Designing a nanobody against the cell division protein FtsN

The target is the cell division protein FtsN from Enterobacterales, and the sequence used may be only one domain of it.

Target sequence: MQPKPQETAKAKPAEKASSQRWMVQCGSFKGTDQAESVRAGLAFEGFESRITTGGGWNRVVIGPYKDRASADSTLKRLRSSGHSSCIPLSVGG

Starting nanobody: QVQLQESGGGLVQAGGSLRLSCAVSGITFSESSFYWYRQAPGKQRELVAIIYSSGTAYYADSAKGRFTISRDNTKNTVYLQMDNLKPEDTAVYYCNAYRYDVRYWGQGTQVTVSS

Predicted structure:
């Protein structure tokens, strides 16, 4: 019988892994018109996206996702819909 | 709160025209983006047209050349002009606003195109 509660060694650091987030980026454009055109195309295929701006760029992004598998599932659907240029991005890591 | 009220639907013969209106309140209209969706009996809801706050408009392939989305910031109203209507355009048409990652829906207006 092993009734003894095992002395858990001091827990190893497990931080940061649970804060990892994923996004899918479907383009980065200098012009807002280009980003809007891509966003509209995604909307007609049933993908909700946002445009984020920074450093003079307009990025079309979908997410967030809590893990890479969820982002990859979305990427597979995107490729099936003809959006093969989207890429996964890790955020917060 | 955000309210969207569609009007202008009805019965029309094929080849005819209708103009749908969507009166909007409870959001900053000039900074918002608006959408028209439709849902035919037994089918999934589909996006028909988009107008962004920039004024740029986009259309589903089934609507291109026949439908025109527009906005009037002085009346807080979004329009869908539908020309050369076909029986397959028969559906309930919904106005939609997108704000802060939330979508707000109107109650819909019925469009029926008879042959």
């Amino acid at each position: 019988m092993q009734p003894k509660p095992q002395e858990t060694a001091k827990a190893k650091p497990a931080e940061k892994a649970s804060s990892q987030r994923w996004m899918v980026q479907c383009g980065s454009f200098k012009g807002t018109d280009q980003a809007e055109s891509v966003r509209a195309g995604l909307a007609f295929e049933g993908f909700e996206s946002r445009i984020t701006t920074g450093g003079g760029w307009n990025r079309v992004v979908i997410g967030p996702y809590k893990d890479r598998a969820s982002a990859d599932s979305t990427l597979k659907r995107l490729r099936s819909s003809g959006h093969s240029s989207c890429i996964p991005l890790s955020v917060g890591g | 709160q955000v309210q969207l009220q569609e009007s202008g639907g009805g019965l029309v013969q094929a080849g005819g025209s209708l103009r749908l209106s969507c009166a909007v309140s409870g959001i900053t209209f000039s900074e918002s983006s608006f959408y028209w969706y439709r849902q035919a009996p037994g089918k999934q809801r589909e996006l028909v047209a988009i107008i962004y706050s920039s004024g740029t408009a986009y259309y589903a392939d089934s609507a291109k050349g026949r439908f025109t989305i527009s906005r009037d910031n002085t009346k807080n109203t979004v329009y869908l002009q539908m020309d050369n209507l076909k029986p397959e355009d028969t559906a309930v048409y919904y106005c939609n606003a997108y704000r802060y990652d939330v979508r707000y829906w109107g109650q819909g207006t019925q469009v029926t195109v008879s042959s």

Everything said below about structure and binding comes from computation, and none of it has been measured. Residues are numbered sequentially along each chain shown, so nanobody positions may differ from those in standard antibody schemes.

Trial 1 makes two substitutions in the starting nanobody: Ser33 to Asn in the first binding loop (CDR1) and Tyr58 to Phe in the second (CDR2). Ser33 has no lasting contact with the target. Tyr58 lies against the target's Ser37, Ala40 and Phe44, and its side chain hydrogen-bonds to the backbone of Ser37. The double variant ranks far higher than the start and becomes the incumbent, carrying both changes forward. Phe58 gives up the hydrogen bond but keeps its three neighbours and adds the target's Glu36, while Asn33 makes only a slight contact with the target's Arg39. These modest changes do not explain so large a gain, and the trial cannot say which substitution brings it.

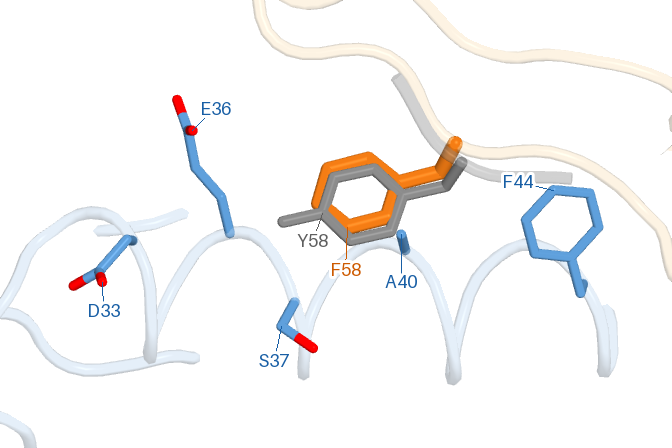
Close-up of Tyr58 to Phe, with the old side chain in gray, the new one in orange and the target's Asp33, Glu36, Ser37, Ala40 and Phe44 in blue. In every panel, a dashed line is a polar contact in that particular model; the description keeps to bonds found in a majority of the models.

Trial 2 changes one CDR2 residue, Tyr59 to Met. In the incumbent, Tyr59 only grazes the target's Phe44. The variant is predicted to bind much more weakly, so the incumbent stands. Met59 has no stable contact with the target, and the whole modelled pose moves. Losing one light touch seems too small a change to account for the drop, and the contacts offer no fuller explanation.

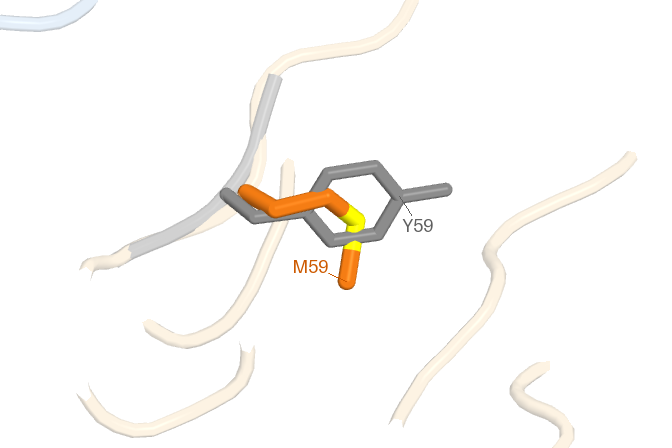
Close-up of Tyr59 to Met, with the old binder laid onto the new pose and no target residue close enough to be drawn.

Trial 3 combines four substitutions: Tyr35 to Val in CDR1, and Thr56 to Ser, Phe58 to Ile and Tyr59 to Phe in CDR2. Tyr35 lightly touches the target's Arg39, Thr56 hydrogen-bonds to Glu36, Phe58 rests against Glu36, Ser37, Ala40 and Phe44, and Tyr59 brushes Phe44. Together the changes are expected to hurt binding badly, and the incumbent is kept. The model gives no dependable placement for the variant, so its new contacts cannot be read. Replacing aromatic Phe58 with the smaller, aliphatic Ile may contribute, but nothing here separates the four effects.

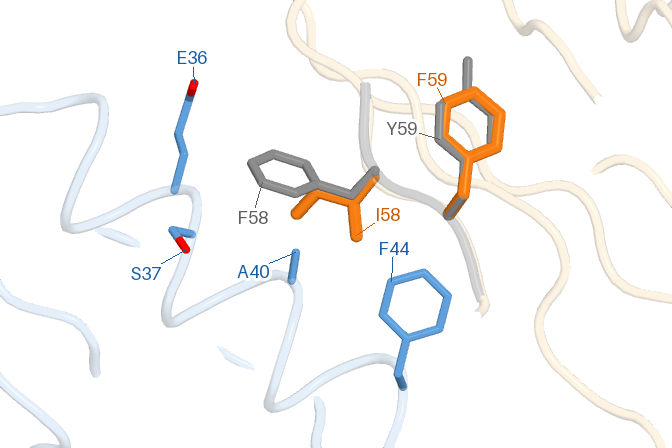
Close-up of Phe58 to Ile and Tyr59 to Phe, with the variant laid onto the earlier design's pose and the target's Glu36, Ser37, Ala40 and Phe44 drawn.

Trial 4 turns to the third binding loop (CDR3) with a single substitution, Tyr98 to Glu. Tyr98 lies against the target's Glu48. With Glu in its place, computed binding goes up, and the variant becomes the new incumbent. Glu98 forms a salt bridge with the target's Arg39. The likely reason is charge: an acidic side chain suits a basic partner, and here that appears to be worth more than the tyrosine's contact with Glu48.

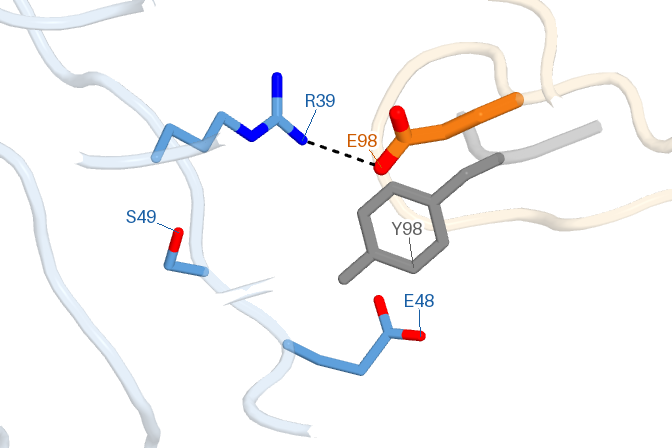
Close-up of Tyr98 to Glu, with the target's Arg39, Glu48 and Ser49 drawn.

Trial 5 makes four substitutions in the Glu98 design: Tyr35 to Gln, Thr56 to His, Phe58 to Asn and Arg103 to Asp. The first three residues have the contacts described in trial 3. Arg103, in CDR3, forms a salt bridge with the target's Glu48. The variant ranks far lower, and the incumbent does not change. No reliable pose emerges, so the replacement contacts remain unknown. Asp103 would bring a negative charge towards an acidic target residue, which probably does not help, but the share of each substitution is unresolved.

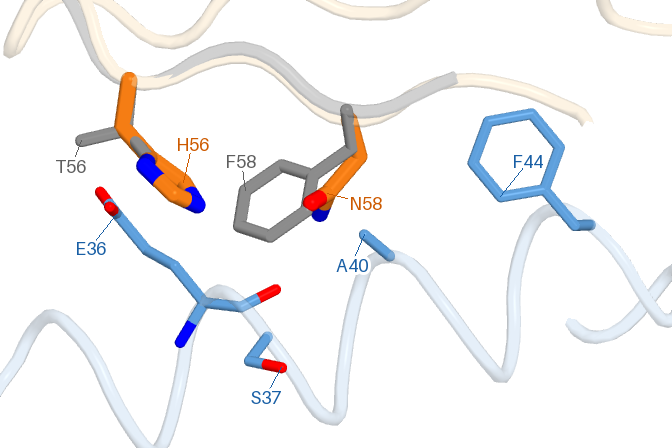
Close-up of Phe58 to Asn and Thr56 to His, with the variant laid onto the earlier design's pose and the target's Glu36, Ser37, Ala40 and Phe44 drawn.

Trial 6 tests position 58 by itself, changing Phe58 to Lys. The phenylalanine sits against the target's Glu36, Ser37, Ala40 and Phe44. Computed binding goes down sharply, and Phe58 stays. The variant's pose is too uncertain to list contacts for Lys58. A plausible reading is that a charged, flexible chain is a poor substitute for an aromatic ring beside nonpolar Ala40 and Phe44, even with acidic Glu36 nearby.

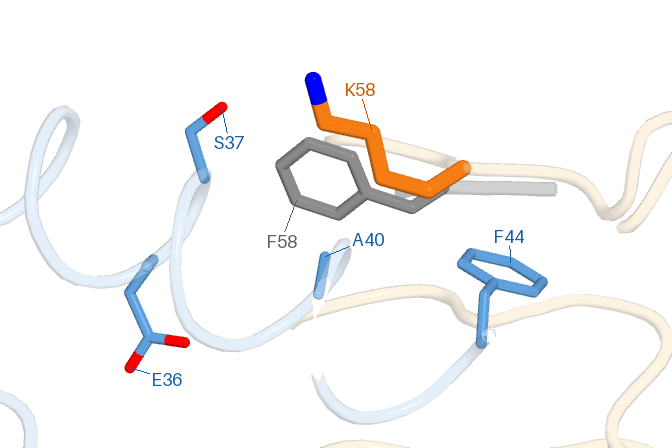
Close-up of Phe58 to Lys, with the target's Glu36, Ser37, Ala40 and Phe44 drawn.

Trial 7 brings together Thr28 to Ile in CDR1 and three CDR3 substitutions: Tyr100 to Glu, Asp101 to Leu and Arg103 to His. Thr28 and Tyr100 have no stable target contact, Asp101 lightly touches the target's Arg50, and Arg103 holds its salt bridge with Glu48. This combination is predicted to bind better, and all four changes enter the incumbent. Leu101 now lies against both Glu48 and Arg50. His103 replaces the salt bridge with a hydrogen bond to Glu48 and also rests against it. Ile28 and Glu100 still touch nothing steadily. The broader contact made by Leu101 may help, though the gain belongs to the set and cannot be assigned to one member.

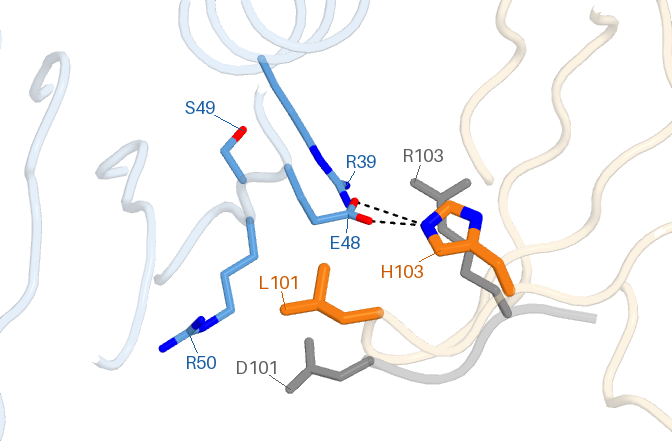
Close-up of Asp101 to Leu and Arg103 to His, with the target's Arg39, Glu48, Ser49 and Arg50 drawn.

Trial 8 substitutes Asn33 to Ser, Thr56 to Leu, Phe58 to Tyr and Tyr59 to Asp. Asn33 lightly touches Arg39, Thr56 hydrogen-bonds to Glu36, Phe58 covers Glu36, Ser37, Ala40 and Phe44, and Tyr59 grazes Phe44. The variant is predicted to bind more weakly, and the incumbent holds. Ser33 loses its light contact. Leu56 moves against the target's Asp33, and its nonpolar side chain cannot replace the threonine's hydrogen bond to Glu36, which may be part of the cost. Tyr58 bonds to the backbone of Ser37 and keeps its contacts with Ser37, Ala40 and Phe44, but not with Glu36. Asp59 still touches Phe44 slightly. The four effects remain entangled.

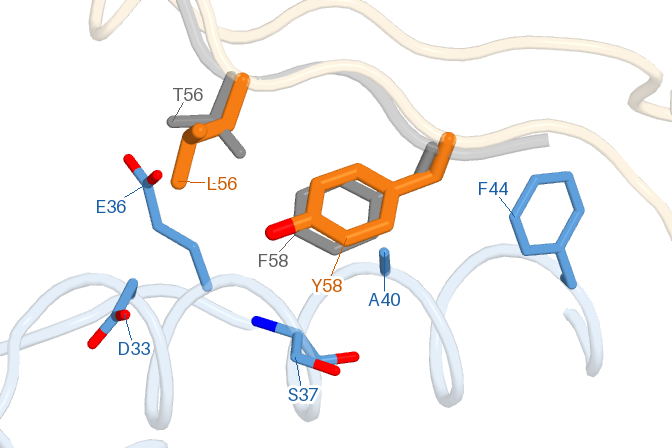
Close-up of Phe58 to Tyr and Thr56 to Leu, with the target's Asp33, Glu36, Ser37, Ala40 and Phe44 drawn.

Trial 9 changes Ser54 to Leu in CDR2. Ser54 hydrogen-bonds to the target's Glu36. The two designs rank about level, so the substitution is not carried forward. Leu54 keeps only a faint contact with Glu36. The serine's hydrogen bond therefore seems to add little to predicted binding in this setting.

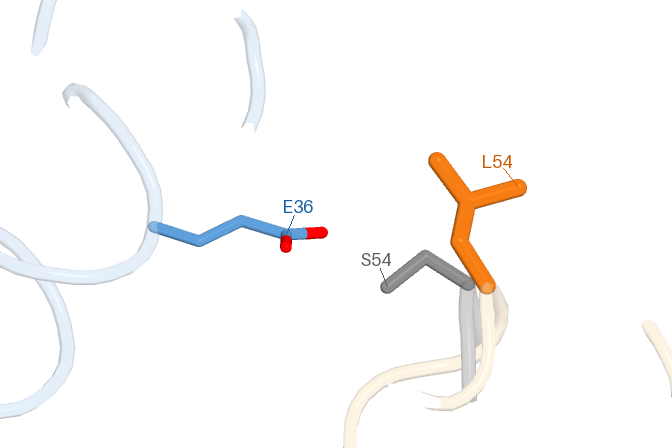
Close-up of Ser54 to Leu, with the target's Glu36 drawn.

Trial 10 returns to position 58 with a single substitution, Phe58 to Leu. The incumbent's ring reaches Glu36, Ser37, Ala40 and Phe44. The leucine variant is expected to bind far worse, and the incumbent remains in place. Leu58 still meets Ser37 and Ala40 but loses Glu36 and Phe44. Leucine is nonpolar too, so the result suggests that nonpolar character alone is not enough here and that the larger aromatic side chain matters.

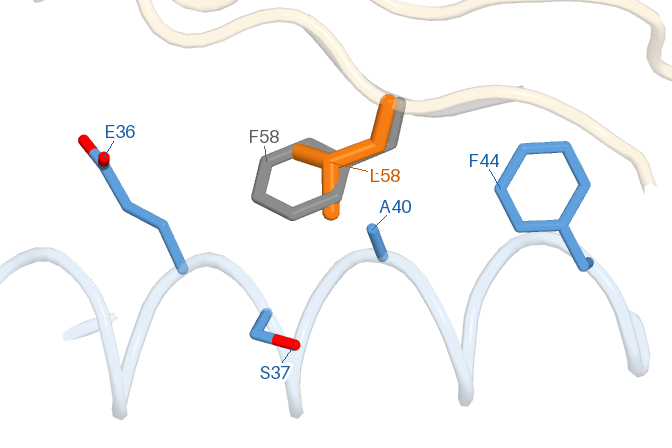
Close-up of Phe58 to Leu, with the target's Glu36, Ser37, Ala40 and Phe44 drawn.

Trial 11 combines Phe58 to Ser with three CDR3 substitutions: Glu98 to Tyr, Leu101 to Thr and His103 to Asn. Phe58 has the four contacts just described, Glu98 pairs with Arg39, Leu101 lies against Glu48 and Arg50, and His103 both hydrogen-bonds to Glu48 and rests against it. The variant ranks far lower and is set aside. Its position on the target is not predicted with confidence, so no new contacts can be given. Serine is much smaller than phenylalanine and has no ring, which may contribute, but the CDR3 changes could matter as well.

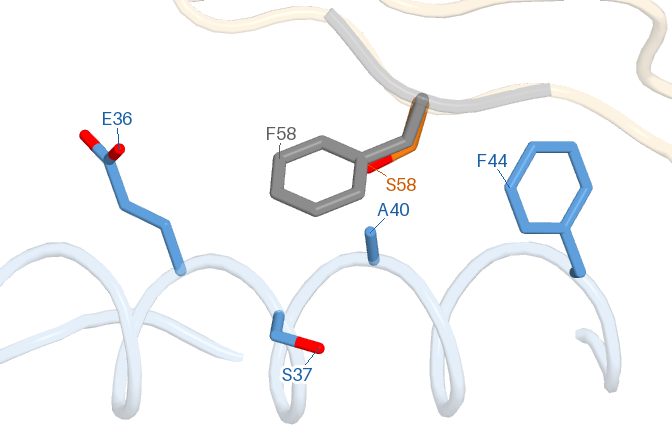
Close-up of Phe58 to Ser, with the variant laid onto the earlier design's pose and the target's Glu36, Ser37, Ala40 and Phe44 drawn.

Trial 12 repeats Phe58 to Lys, this time in the incumbent that carries the trial 7 changes. Phe58 again lies against Glu36, Ser37, Ala40 and Phe44. Lysine is again expected to hurt a great deal, and the incumbent keeps its phenylalanine. As before, the contacts of Lys58 cannot be read from the model. The altered CDR3 does not rescue the substitution, which fits the idea that this site disfavors a charged chain in place of a ring.

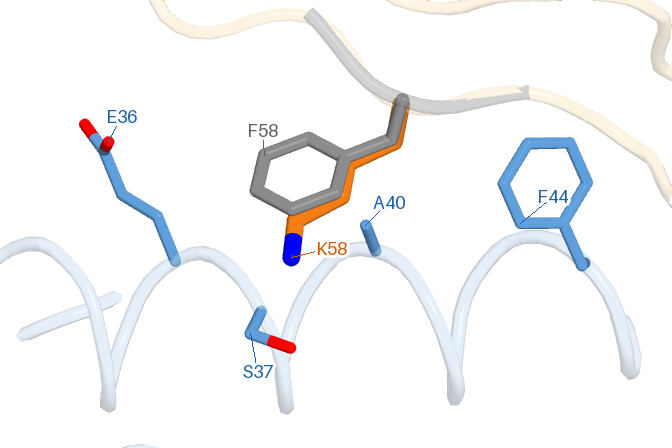
Close-up of Phe58 to Lys, with the variant laid onto the earlier design's pose and the target's Glu36, Ser37, Ala40 and Phe44 drawn.

Trial 13 changes Tyr52 to Asn in CDR2. Tyr52 rests against the target's Glu36, Arg39 and Ala40, and its side chain hydrogen-bonds to the backbone of Ala40. The asparagine variant ranks lower, and the incumbent stands. Asn52 hydrogen-bonds to Glu36, but the tyrosine's packing and its bond to Ala40 are gone, as are the bonds from Ser54 and Thr56 to Glu36. The small polar side chain probably cannot cover the surface that the tyrosine ring does.

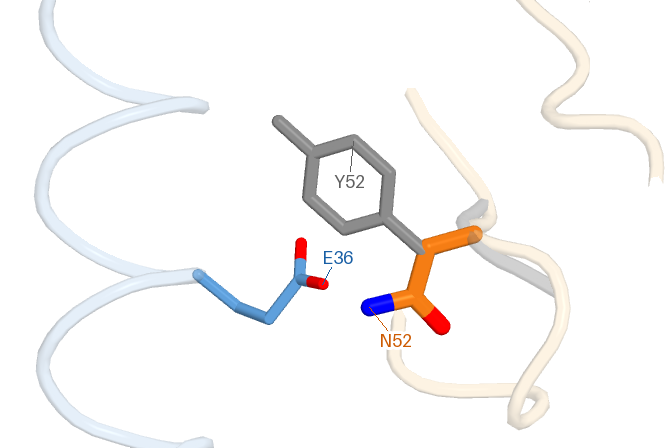
Close-up of Tyr52 to Asn, with the old binder laid onto the new pose and the target's Glu36 drawn.

Trial 14 substitutes Tyr52 to Phe, Phe58 to Tyr, Arg99 to Tyr and His103 to Arg. Tyr52 and Phe58 have the contacts already given, Arg99 in CDR3 has no stable one, and His103 engages Glu48. Computed binding goes down, and none of the four is kept. Phe52 retains the packing of Tyr52 but not its hydrogen bond. Tyr58 touches Ser37, Ala40 and Phe44, and Tyr99 touches nothing steadily. Arg103 forms a salt bridge with Glu48 but also sits close to the target's Arg39, a like charge that may offset some of the benefit. Elsewhere, Thr56 loses its bond to Glu36 and Leu101 its contact with Glu48. No single change can be blamed.

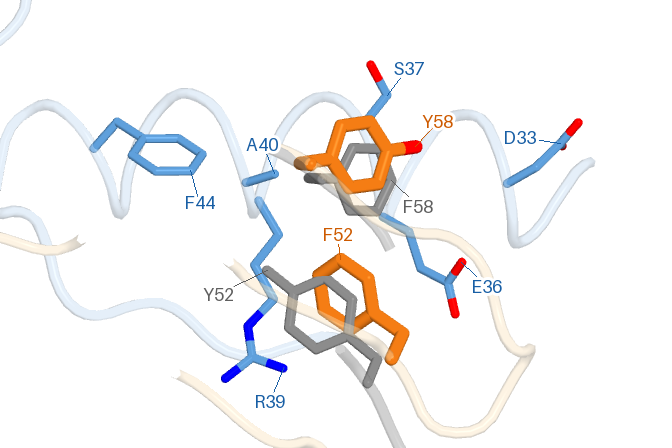
Close-up of Phe58 to Tyr and Tyr52 to Phe, with the target's Asp33, Glu36, Ser37, Arg39, Ala40 and Phe44 drawn.

Trial 15 makes four substitutions: Phe58 to Thr, Glu98 to Tyr, Leu101 to Arg and His103 to Leu. They replace the ring against Ala40 and Phe44, the salt bridge with Arg39, the packing on Glu48 and Arg50, and the hydrogen bond to Glu48. The variant is predicted to bind much more weakly, and the incumbent is unchanged. Its pose is unsettled, so the new contacts stay unknown. Loss of the acidic partner for Arg39 may be one factor among several.

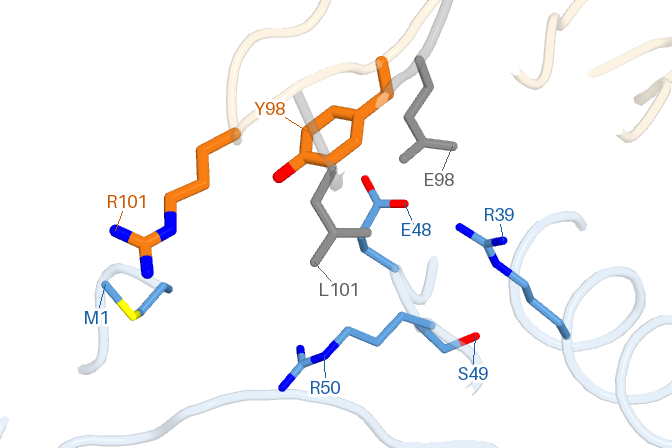
Close-up of Leu101 to Arg and Glu98 to Tyr, with the variant laid onto the earlier design's pose and the target's Met1, Arg39, Glu48, Ser49 and Arg50 drawn.

Trial 16 tests Phe58 to Tyr alone. Phe58 makes its usual contacts with Glu36, Ser37, Ala40 and Phe44. Predicted binding is about the same, and the incumbent keeps Phe58. Tyr58 retains all four neighbours and adds a side-chain hydrogen bond to the backbone of Ser37, while Thr56 loses its bond to Glu36. One bond gained and one lost may roughly balance, and either aromatic residue appears acceptable.

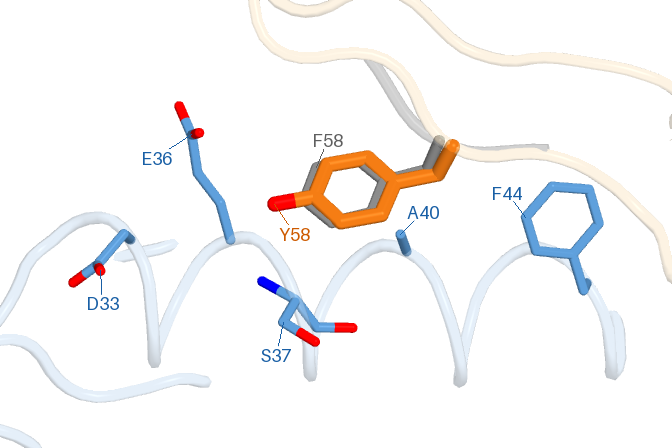
Close-up of Phe58 to Tyr, with the target's Asp33, Glu36, Ser37, Ala40 and Phe44 drawn.

Trial 17 leaves Phe58 in place and substitutes Asn33 to Tyr, Tyr35 to Gln, Thr56 to Asn and Glu98 to Asn. Asn33 and Tyr35 lightly touch Arg39, Thr56 hydrogen-bonds to Glu36, and Glu98 forms the salt bridge with Arg39. The set ranks far lower, and the incumbent survives. No trustworthy pose is available to show what the new residues do. Asn98 lacks the negative charge that pairs with Arg39, a likely but unisolated part of the loss.

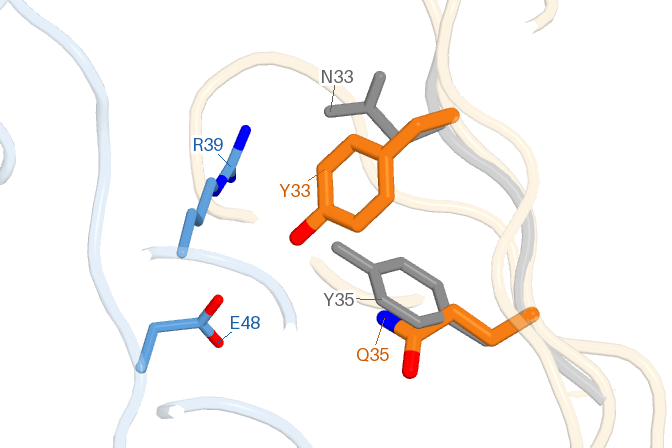
Close-up of Asn33 to Tyr and Tyr35 to Gln, with the variant laid onto the earlier design's pose and the target's Arg39 and Glu48 drawn.

The overall best is therefore the design that emerged from trial 7. It carries Ile28, Asn33, Phe58, Glu98, Glu100, Leu101 and His103, and it ranks far higher than the start.

Final nanobody: QVQLQESGGGLVQAGGSLRLSCAVSGIIFSESNFYWYRQAPGKQRELVAIIYSSGTAFYADSAKGRFTISRDNTKNTVYLQMDNLKPEDTAVYYCNAERELVHYWGQGTQVTVSS

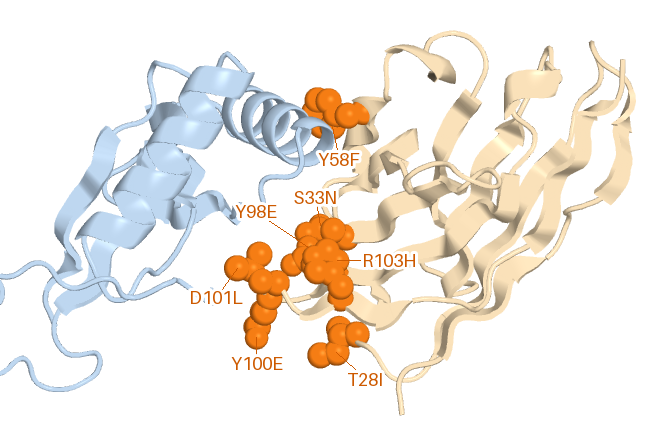
The whole final complex, with the target in pale blue, the binder in pale orange and the side chains that differ from the start shown as orange spheres.

For this target, the predictions favor a binder that sets an aromatic surface from CDR2 against the helix residues Glu36, Ser37, Ala40 and Phe44, and matches charge and polarity with CDR3. Position 58 is the clearest case. Phe and Tyr rank about equally when compared directly, while Lys and Leu, each tested alone, are far worse. Ile, Asn, Ser and Thr also appear only in much weaker designs, though always alongside other changes. Position 52 favors Tyr, which combines packing with a hydrogen bond to Ala40; Asn is worse alone, and Phe has been tried only in a weaker combination. Tyr59 is best kept, since Met alone is far worse, although its few contacts do not show why.

In CDR3, Glu98 suits Arg39. Leu101 against Glu48 and Arg50, and His103 with Glu48, belong to a favorable set, but their separate worth is unknown. An acidic residue facing Glu48 looks unwise on charge grounds, though Asp103 was tested only in a group. Thr56 can bond to Glu36, but its value is not isolated, and Ser54 tolerates Leu with little predicted change. Replacing Tyr35 coincides with a large loss each time, always with other substitutions, so caution is sensible there. Leu47, Ile50 and Ala60 also touch Phe44 in the final model, Leu47 and Ile50 reaching Ala43 and Ala40 respectively. They were never varied, so keeping them is a reasonable default rather than a tested lesson.